A binder for this site on the collagen triple helix repeat protein from Dinghuibacter had to satisfy a chemically mixed surface. Nonpolar side chains lay among acidic ones and exposed backbone groups, so covering the greasy parts risked stripping water from polar atoms without giving them a new partner.

Target sequence: MVLPACTKTGATGPKGATGNANIQYSAWDSTFSGTYATWSVPALTPGVLDSSIVLVFVRQNGYVYQLPYDNVNGSGFYINDLLNTGIITLSCNSGYNLNQFAFRYMIAPGNTVITGLPMDYQSLTSRFGIAP

Starting minibinder, 94 residues: MELQLTKLSDGRQLYHLGILDENGNVHQFLVPAPSPREAYRNLEKFINSDLFNPIVGSKYRIRIIDLSTGEAVVLDFEVIKDEKTGELRVKELN

In silico complex, binder last:
Amino acid sequence: MVLPACTKTGATGPKGATGNANIQYSAWDSTFSGTYATWSVPALTPGVLDSSIVLVFVRQNGYVYQLPYDNVNGSGFYINDLLNTGIITLSCNSGYNLNQFAFRYMIAPGNTVITGLPMDYQSLTSRFGIAP
Amino acid sequence: MELQLTKLSDGRQLYHLGILDENGNVHQFLVPAPSPREAYRNLEKFINSDLFNPIVGSKYRIRIIDLSTGEAVVLDFEVIKDEKTGELRVKELN
């Protein structure tokens, strides 16, 4: 049996503590490298892609940003995330490397209400009952 | 324990945008904006970025979800080129 060294926590992992619908999410995954990587995410069904809220985040040095990330006013560095059935495709500029980052996805039902959400990651994870 | 979230200090809400491209990939964003119309206007920044390389004249579909209400809007748009500046623009359809 051949498994990745960092196995992602899938659709049956920890759930949010709120009274809203279940949130599906991964652990932080730092196993990607190169300028292009495919992330197997079976929870991304056609129905989820059509009607759910999919959030993808990147972490470096304790800071978390949502994807896609674009530092157009500085280095021109970017990280893109493309969603398709069962897959998140991560990519960055030629000359950079995904191995400097950890990635996490979250899937919330399309009717999820997040009243008064601040724009920071801590508030989001607290709302969903997910460890940061 | 359920925490009480606070509104953005400038009255903006958080929107989730999803765009289906010609290859069947979905591009998604979280966008702070004061309204769905202003969230939609962030498309022009996106279509001129390195993150999405649209075909001029092509039509695309976008879904915008207001995360504060759960309400969604689906719009079609066409990518056109501004002849004076060379920048790409979004033309709302219907």

All structures and effects on binding came from computer prediction, and none was measured. Each trial made one substitution in the baseline, the best design up to that point.

## Trial 1: H16Y

Binder H16, in the first strand, lay against target I53 and hydrogen-bonded to the backbone of V54. The tyrosine variant was predicted to bind better and became the baseline. Y16 kept both interactions and added packing against target V54 and L55. Its larger ring probably covered more of this nonpolar strand while still offering a polar group.

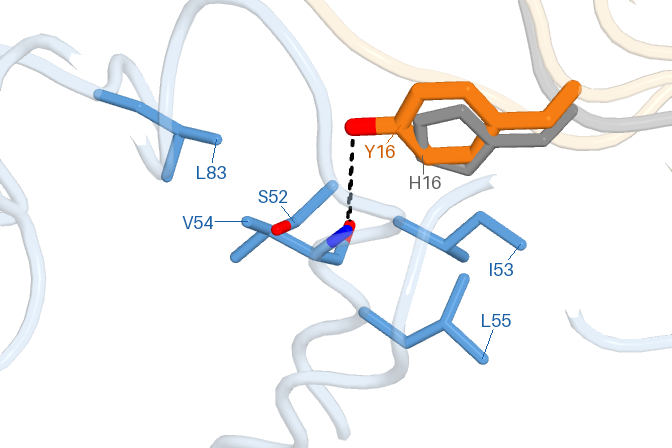
H16Y near target I53, V54 and L55, with the old side chain gray, the new one orange and target residues blue. Here and below, any dashes link polar atoms that lie close in one sampled model; the text goes by what most predictions agree on, which may be fewer bonds.

## Trial 2: R63W

In the binder's third strand, R63 hydrogen-bonded to the backbone of target D50 and S52 and rested on S51. With tryptophan there, predicted binding was far worse. W63 only grazed D50, and binder L8 left target M119. A rigid indole probably could not replace arginine's fan of hydrogen-bond donors.

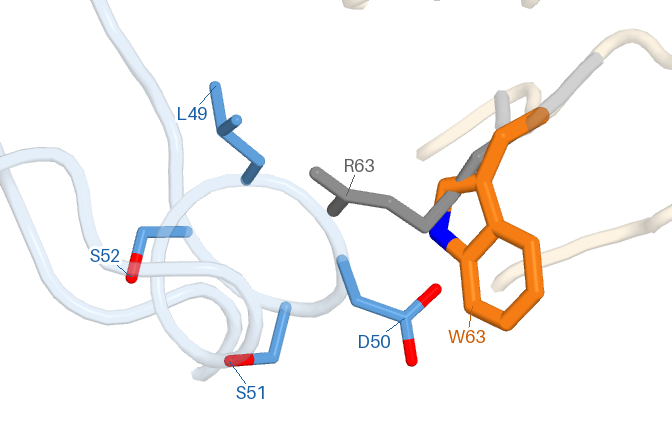
R63W beside target D50, S51 and S52.

## Trial 3: L67M

Binder loop residue L67 packed against target I53 and I114 and shared a backbone hydrogen bond with I114. Methionine left predicted binding about the same. It preserved all these contacts, suggesting that another nonpolar chain of similar size could do the job.

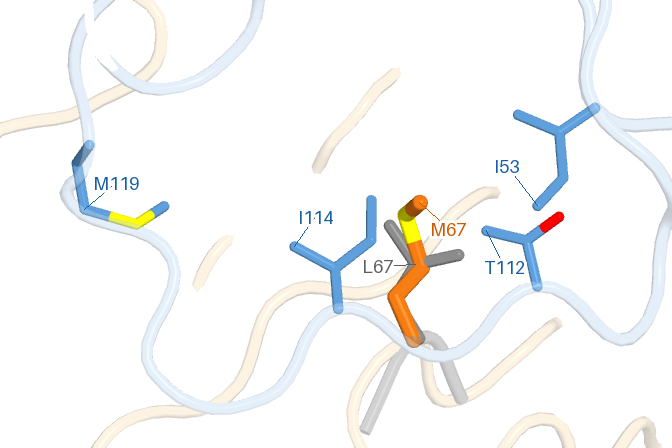
L67M near target I53 and I114.

## Trial 4: E2D

E2, near the binder's N-terminus, had no steady contact with the target. The aspartate variant was predicted to bind about as well as the baseline. D2 also found no lasting partner, so shortening the acid probably mattered little.

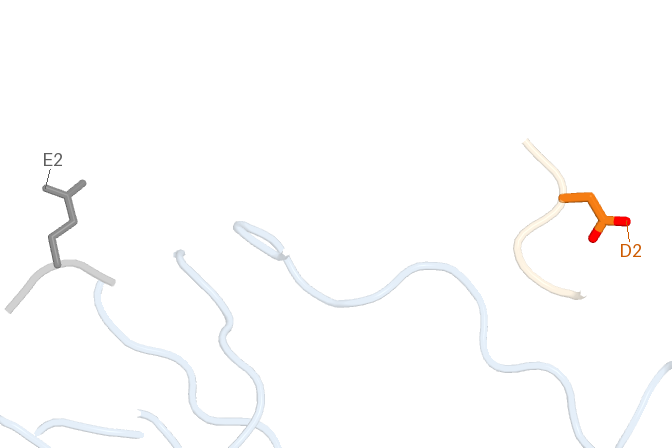
E2D, with the old binder overlaid on the new pose and no target residue close enough to draw.

## Trial 5: E2V

The same unengaged binder glutamate was changed to valine. Predicted binding was essentially unchanged. V2 brushed target M119 and D120, while binder L5 gained packing on target I114 and binder L8 lost it on M119. The N-terminal region seemed able to trade contacts without net benefit.

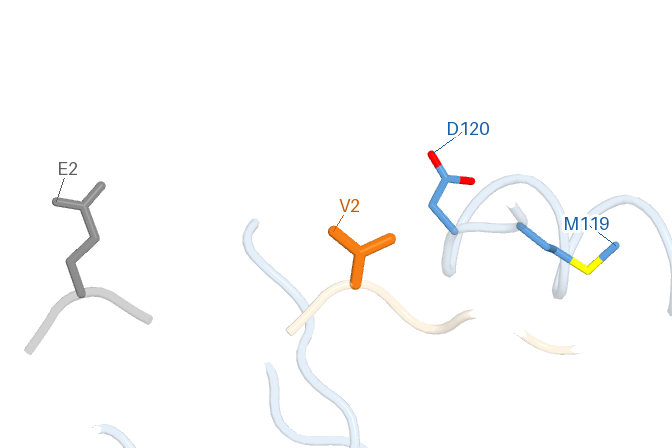
E2V near target M119 and D120, with the old binder overlaid on the new pose.

## Trial 6: Q28W

Binder Q28, in the second strand, hydrogen-bonded to target D81 and the backbone of target L67, and packed against L83. The tryptophan variant was predicted to bind far worse. Its pose was too uncertain for contacts to be read, but a bulky ring plausibly suited neither the space nor the amide's polar partners.

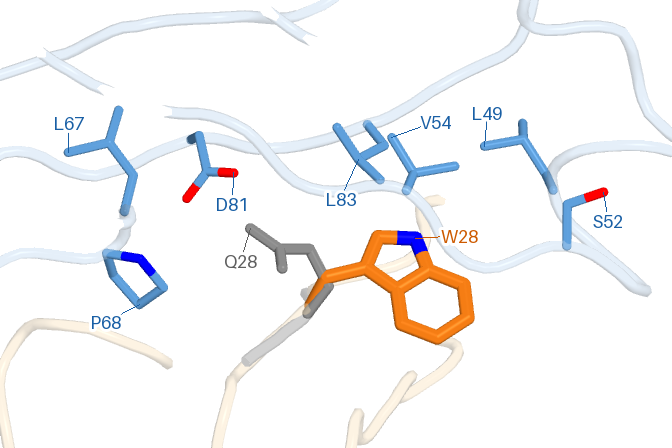
Q28W among target L67, D81 and L83, with the variant overlaid on the earlier pose.

## Trial 7: Y16V

Valine replaced binder Y16, which covered target I53, V54 and L55 and hydrogen-bonded to the V54 backbone. Binding was predicted to be worse. V16 reached only I53, and binder Q28 traded its bonds with target L67 and D81 for one to the V54 backbone. Valine apparently lacked both the reach and the polar group useful here.

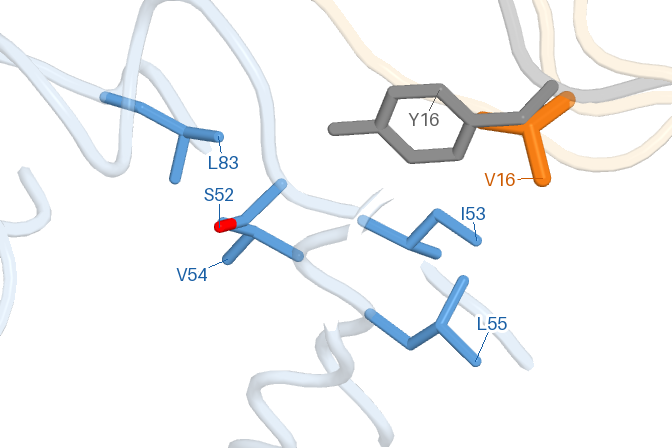
Y16V beside target I53, V54 and L55.

## Trial 8: R63E

This substitution reversed the charge of binder R63, the donor to the backbone of target D50 and S52. The variant was predicted to bind far worse, and no reliable pose emerged. Glutamate cannot donate to backbone carbonyls and may have been repelled by D50. As with tryptophan, losing arginine's hydrogen bonds was a likely cause.

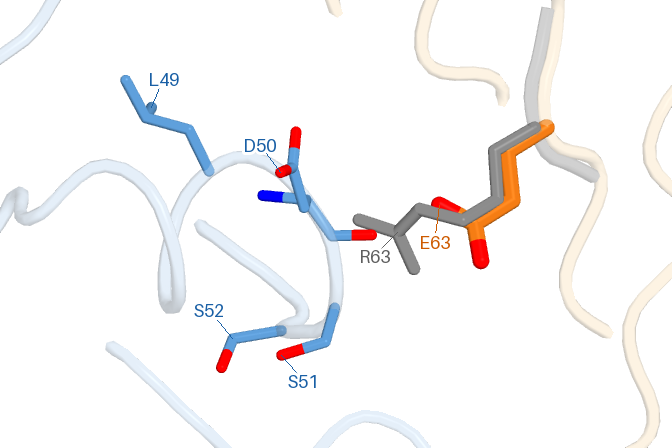
R63E near target D50, S51 and S52, with the variant overlaid on the earlier pose.

## Trial 9: L5V

Binder loop residue L5 had no persistent target partner. Shortening it to valine made no appreciable difference to predicted binding. V5 did pack against target Q66 and M119, a reminder that new contacts need not improve a design.

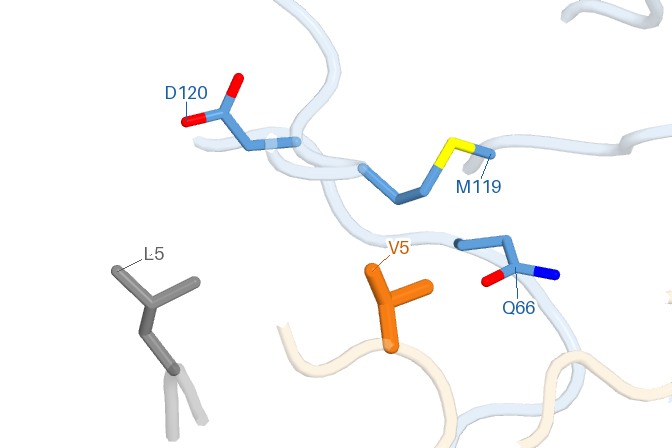
L5V near target Q66 and M119, with the old binder overlaid on the new pose.

## Trial 10: Q28E

Glutamate replaced binder Q28, whose amide bonded to target D81 and the L67 backbone. Predicted binding became far worse, and the binder could not be placed with confidence. Glutamate has nearly the same shape but lacks the donor and would bring negative charge near D81. Together with Q28W, this suggested a need for a compact hydrogen-bond donor.

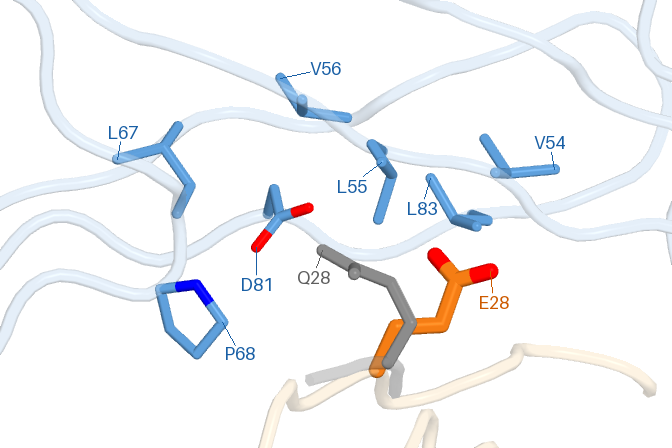
Q28E near target L67, D81 and L83, with the variant overlaid on the earlier pose.

## Trial 11: M1L

The binder's first residue, M1, made no steady contact with the target. With leucine, the design was predicted to bind much as before. L1 came only lightly against target Y65 and Y69, and binder L8 lost its packing on target M119, apparently at little cost.

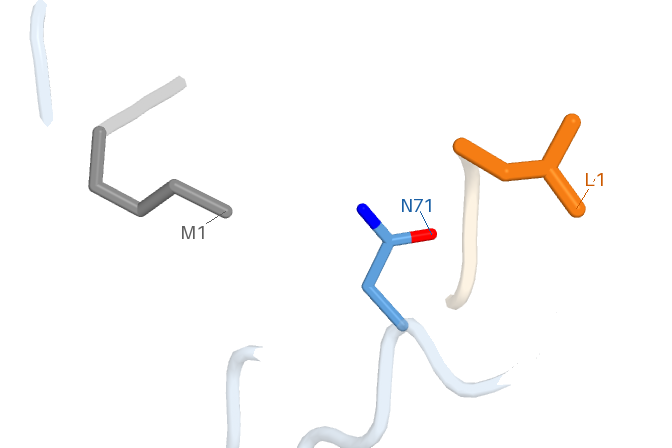
M1L near target N71, with the old binder overlaid on the new pose.

## Trial 12: H27Q

Binder H27, in the second strand, rested against target L82. The glutamine variant was predicted to bind better, and H16Y/H27Q became the baseline.

Q27 still packed on L82, but the pose shifted. Binder L3 gained a backbone hydrogen bond with target L117 and packing against M119 and Y121. Binder L8 and L14 left target M119, and binder Y16 stopped packing on target V54. The gain may have come from this repositioning, since the contact at position 27 did not explain it.

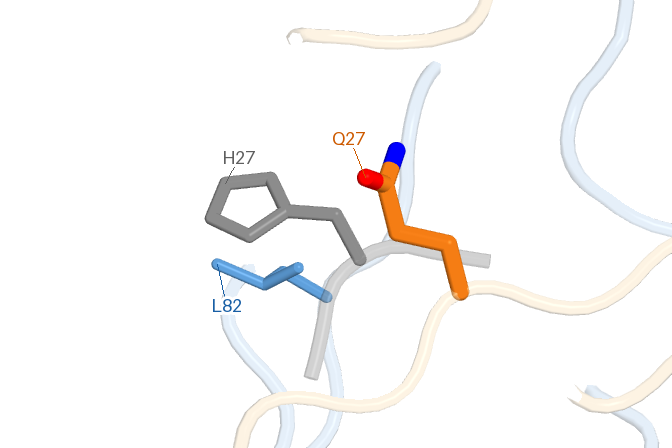
H27Q beside target L82.

## Trial 13: L67K

In the new baseline, binder L67 packed on target I114 and shared a backbone hydrogen bond with it. Lysine there was predicted to bind far worse. The binder took a different pose, in which K67 formed a salt bridge with target D81, plus packing and a backbone bond with L83. Charge probably suited the original nonpolar patch poorly, whereas neutral methionine had been tolerated.

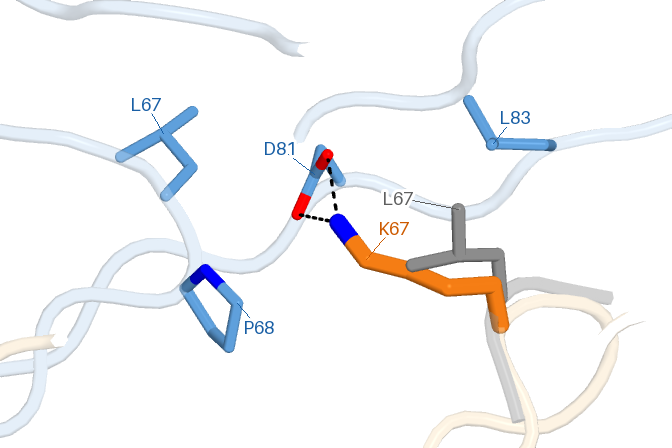
L67K near target D81 and L83, with the old binder overlaid on the new pose.

## Trial 14: L51P

Binder loop residue L51 lay against target P68 and D70. Proline led to worse predicted binding. In a shifted pose, P51 left P68, packed on target D70, Y78 and N80, and made a backbone hydrogen bond to N80. Despite some gains elsewhere, binder L3 lost target L117 and M119, and binder L14 lost target L124. Leucine's fit against P68 may have helped hold the more favorable pose.

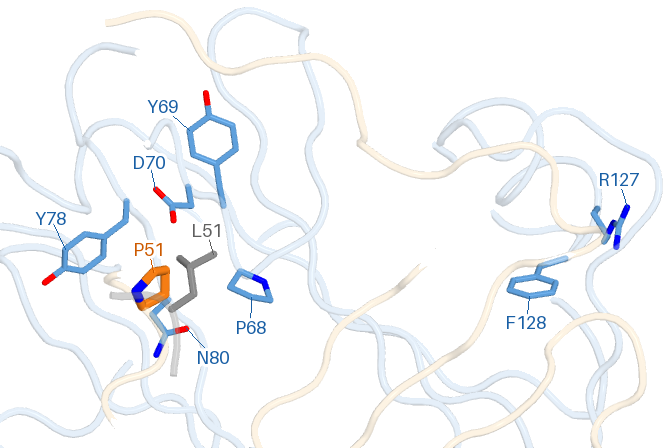
L51P among target P68, D70, Y78 and N80.

## Trial 15: L51K

Lysine was next placed at binder L51, the neighbor of target P68 and D70. This variant was predicted to bind far worse. K51 formed a salt bridge with D70 but missed P68, and as the pose moved, binder L3 lost target L117 and Y121 and binder L14 lost target L124. The charge pair apparently could not make up for the lost contacts.

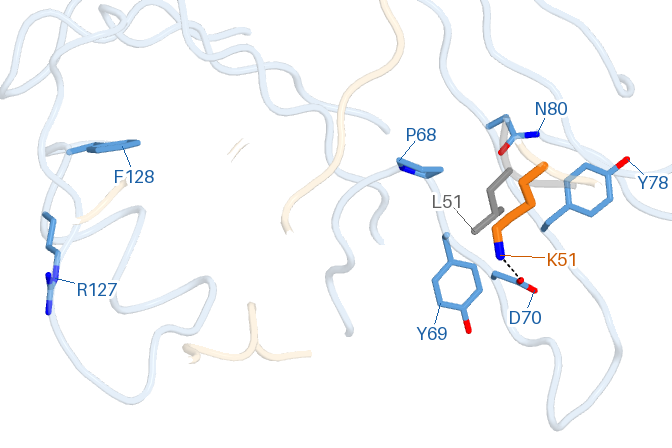
L51K near target P68 and D70.

## Trial 16: N25S

Binder N25, in the second strand, packed on target L82 and hydrogen-bonded to N84. Serine scarcely altered predicted binding. It kept both interactions, although binder N23 lost its backbone bond to target N84. A small polar side chain seemed sufficient.

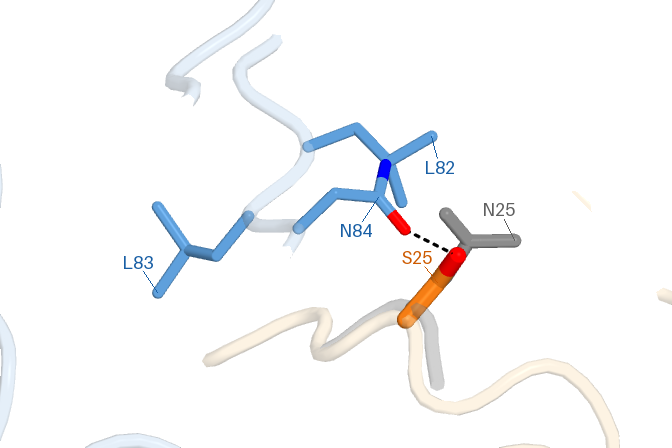
N25S beside target L82 and N84.

## Trial 17: L51E

Glutamate took the place of binder L51 against target P68 and D70. The prediction was for far worse binding. E51 touched target D70 and N80, with a backbone bond to N80, bringing two acids close together. The pose shifted, with the same distant losses as for lysine. Repulsion may have contributed, but all three replacements gave up P68, pointing to leucine's packing as the common factor.

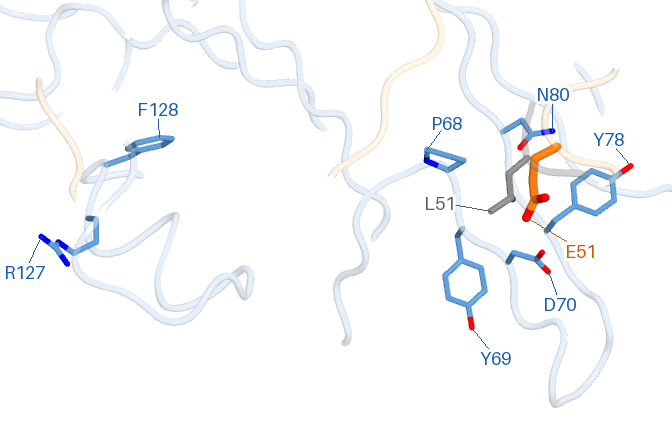
L51E near target P68, D70 and N80.

## Trial 18: V26A

Binder V26, in the second strand, packed against target L49 and L83 and shared a backbone hydrogen bond with L83. Alanine was predicted to bind about equally well. A26 kept only the backbone bond, binder Q28 lost its bonds to target V54 and D81, and binder L51 gained packing on target Y69. The contacts did not explain why these losses cost so little.

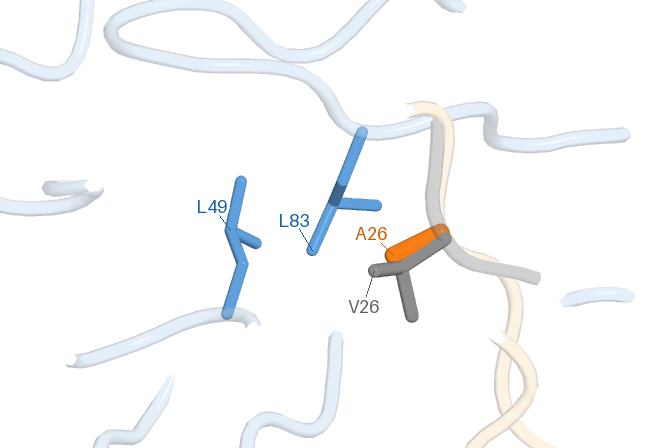
V26A near target L49 and L83.

## Trial 19: S9R

Binder loop residue S9 made only glancing contact with target P132. With arginine, the design was predicted to bind worse. R9 found no steady partner, and the pose shifted. Binder L3 exchanged target L117 and M119 for F57, binder L14 lost target L124, and binder Y16 and Q27 gained contacts. The rearrangement may have been costly, though its cause was unclear.

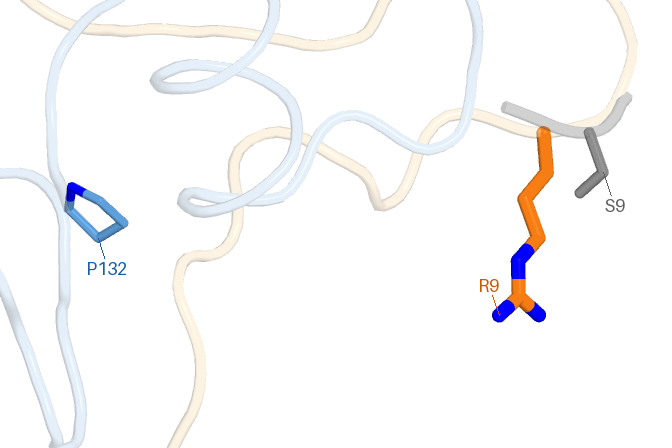
S9R near target P132.

## What this target wants from a binder

The best design carried H16Y/H27Q and was predicted to bind far better than the starting one, with a confidently modelled interface.

Final sequence: MELQLTKLSDGRQLYYLGILDENGNVQQFLVPAPSPREAYRNLEKFINSDLFNPIVGSKYRIRIIDLSTGEAVVLDFEVIKDEKTGELRVKELN

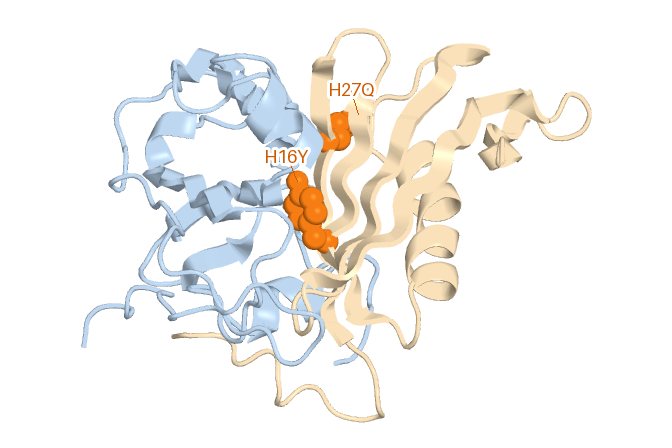
The final complex, with the target pale blue, the binder pale orange and the substituted side chains as orange spheres.

The predictions favored an aromatic ring with a donor at binder position 16, covering target I53 and L55 and bonding to the V54 backbone. They favored glutamine at binder 28 beside target D81, and arginine at binder 63 against the backbone around target D50. Nonpolar side chains suited binder 51 (leucine, on target P68) and binder 67 (leucine or methionine, on target I114). Glutamine at binder 27 was preferred to histidine, perhaps for a pose that let binder L3 pair with the target's L117 loop.

Binder positions 1, 2, 5, 25 and 26 tolerated the changes tried. The predictions argued against tryptophan or glutamate at 28 and 63, valine at 16, arginine at 9, proline or either charge at 51, and lysine at 67, even where a new salt bridge formed.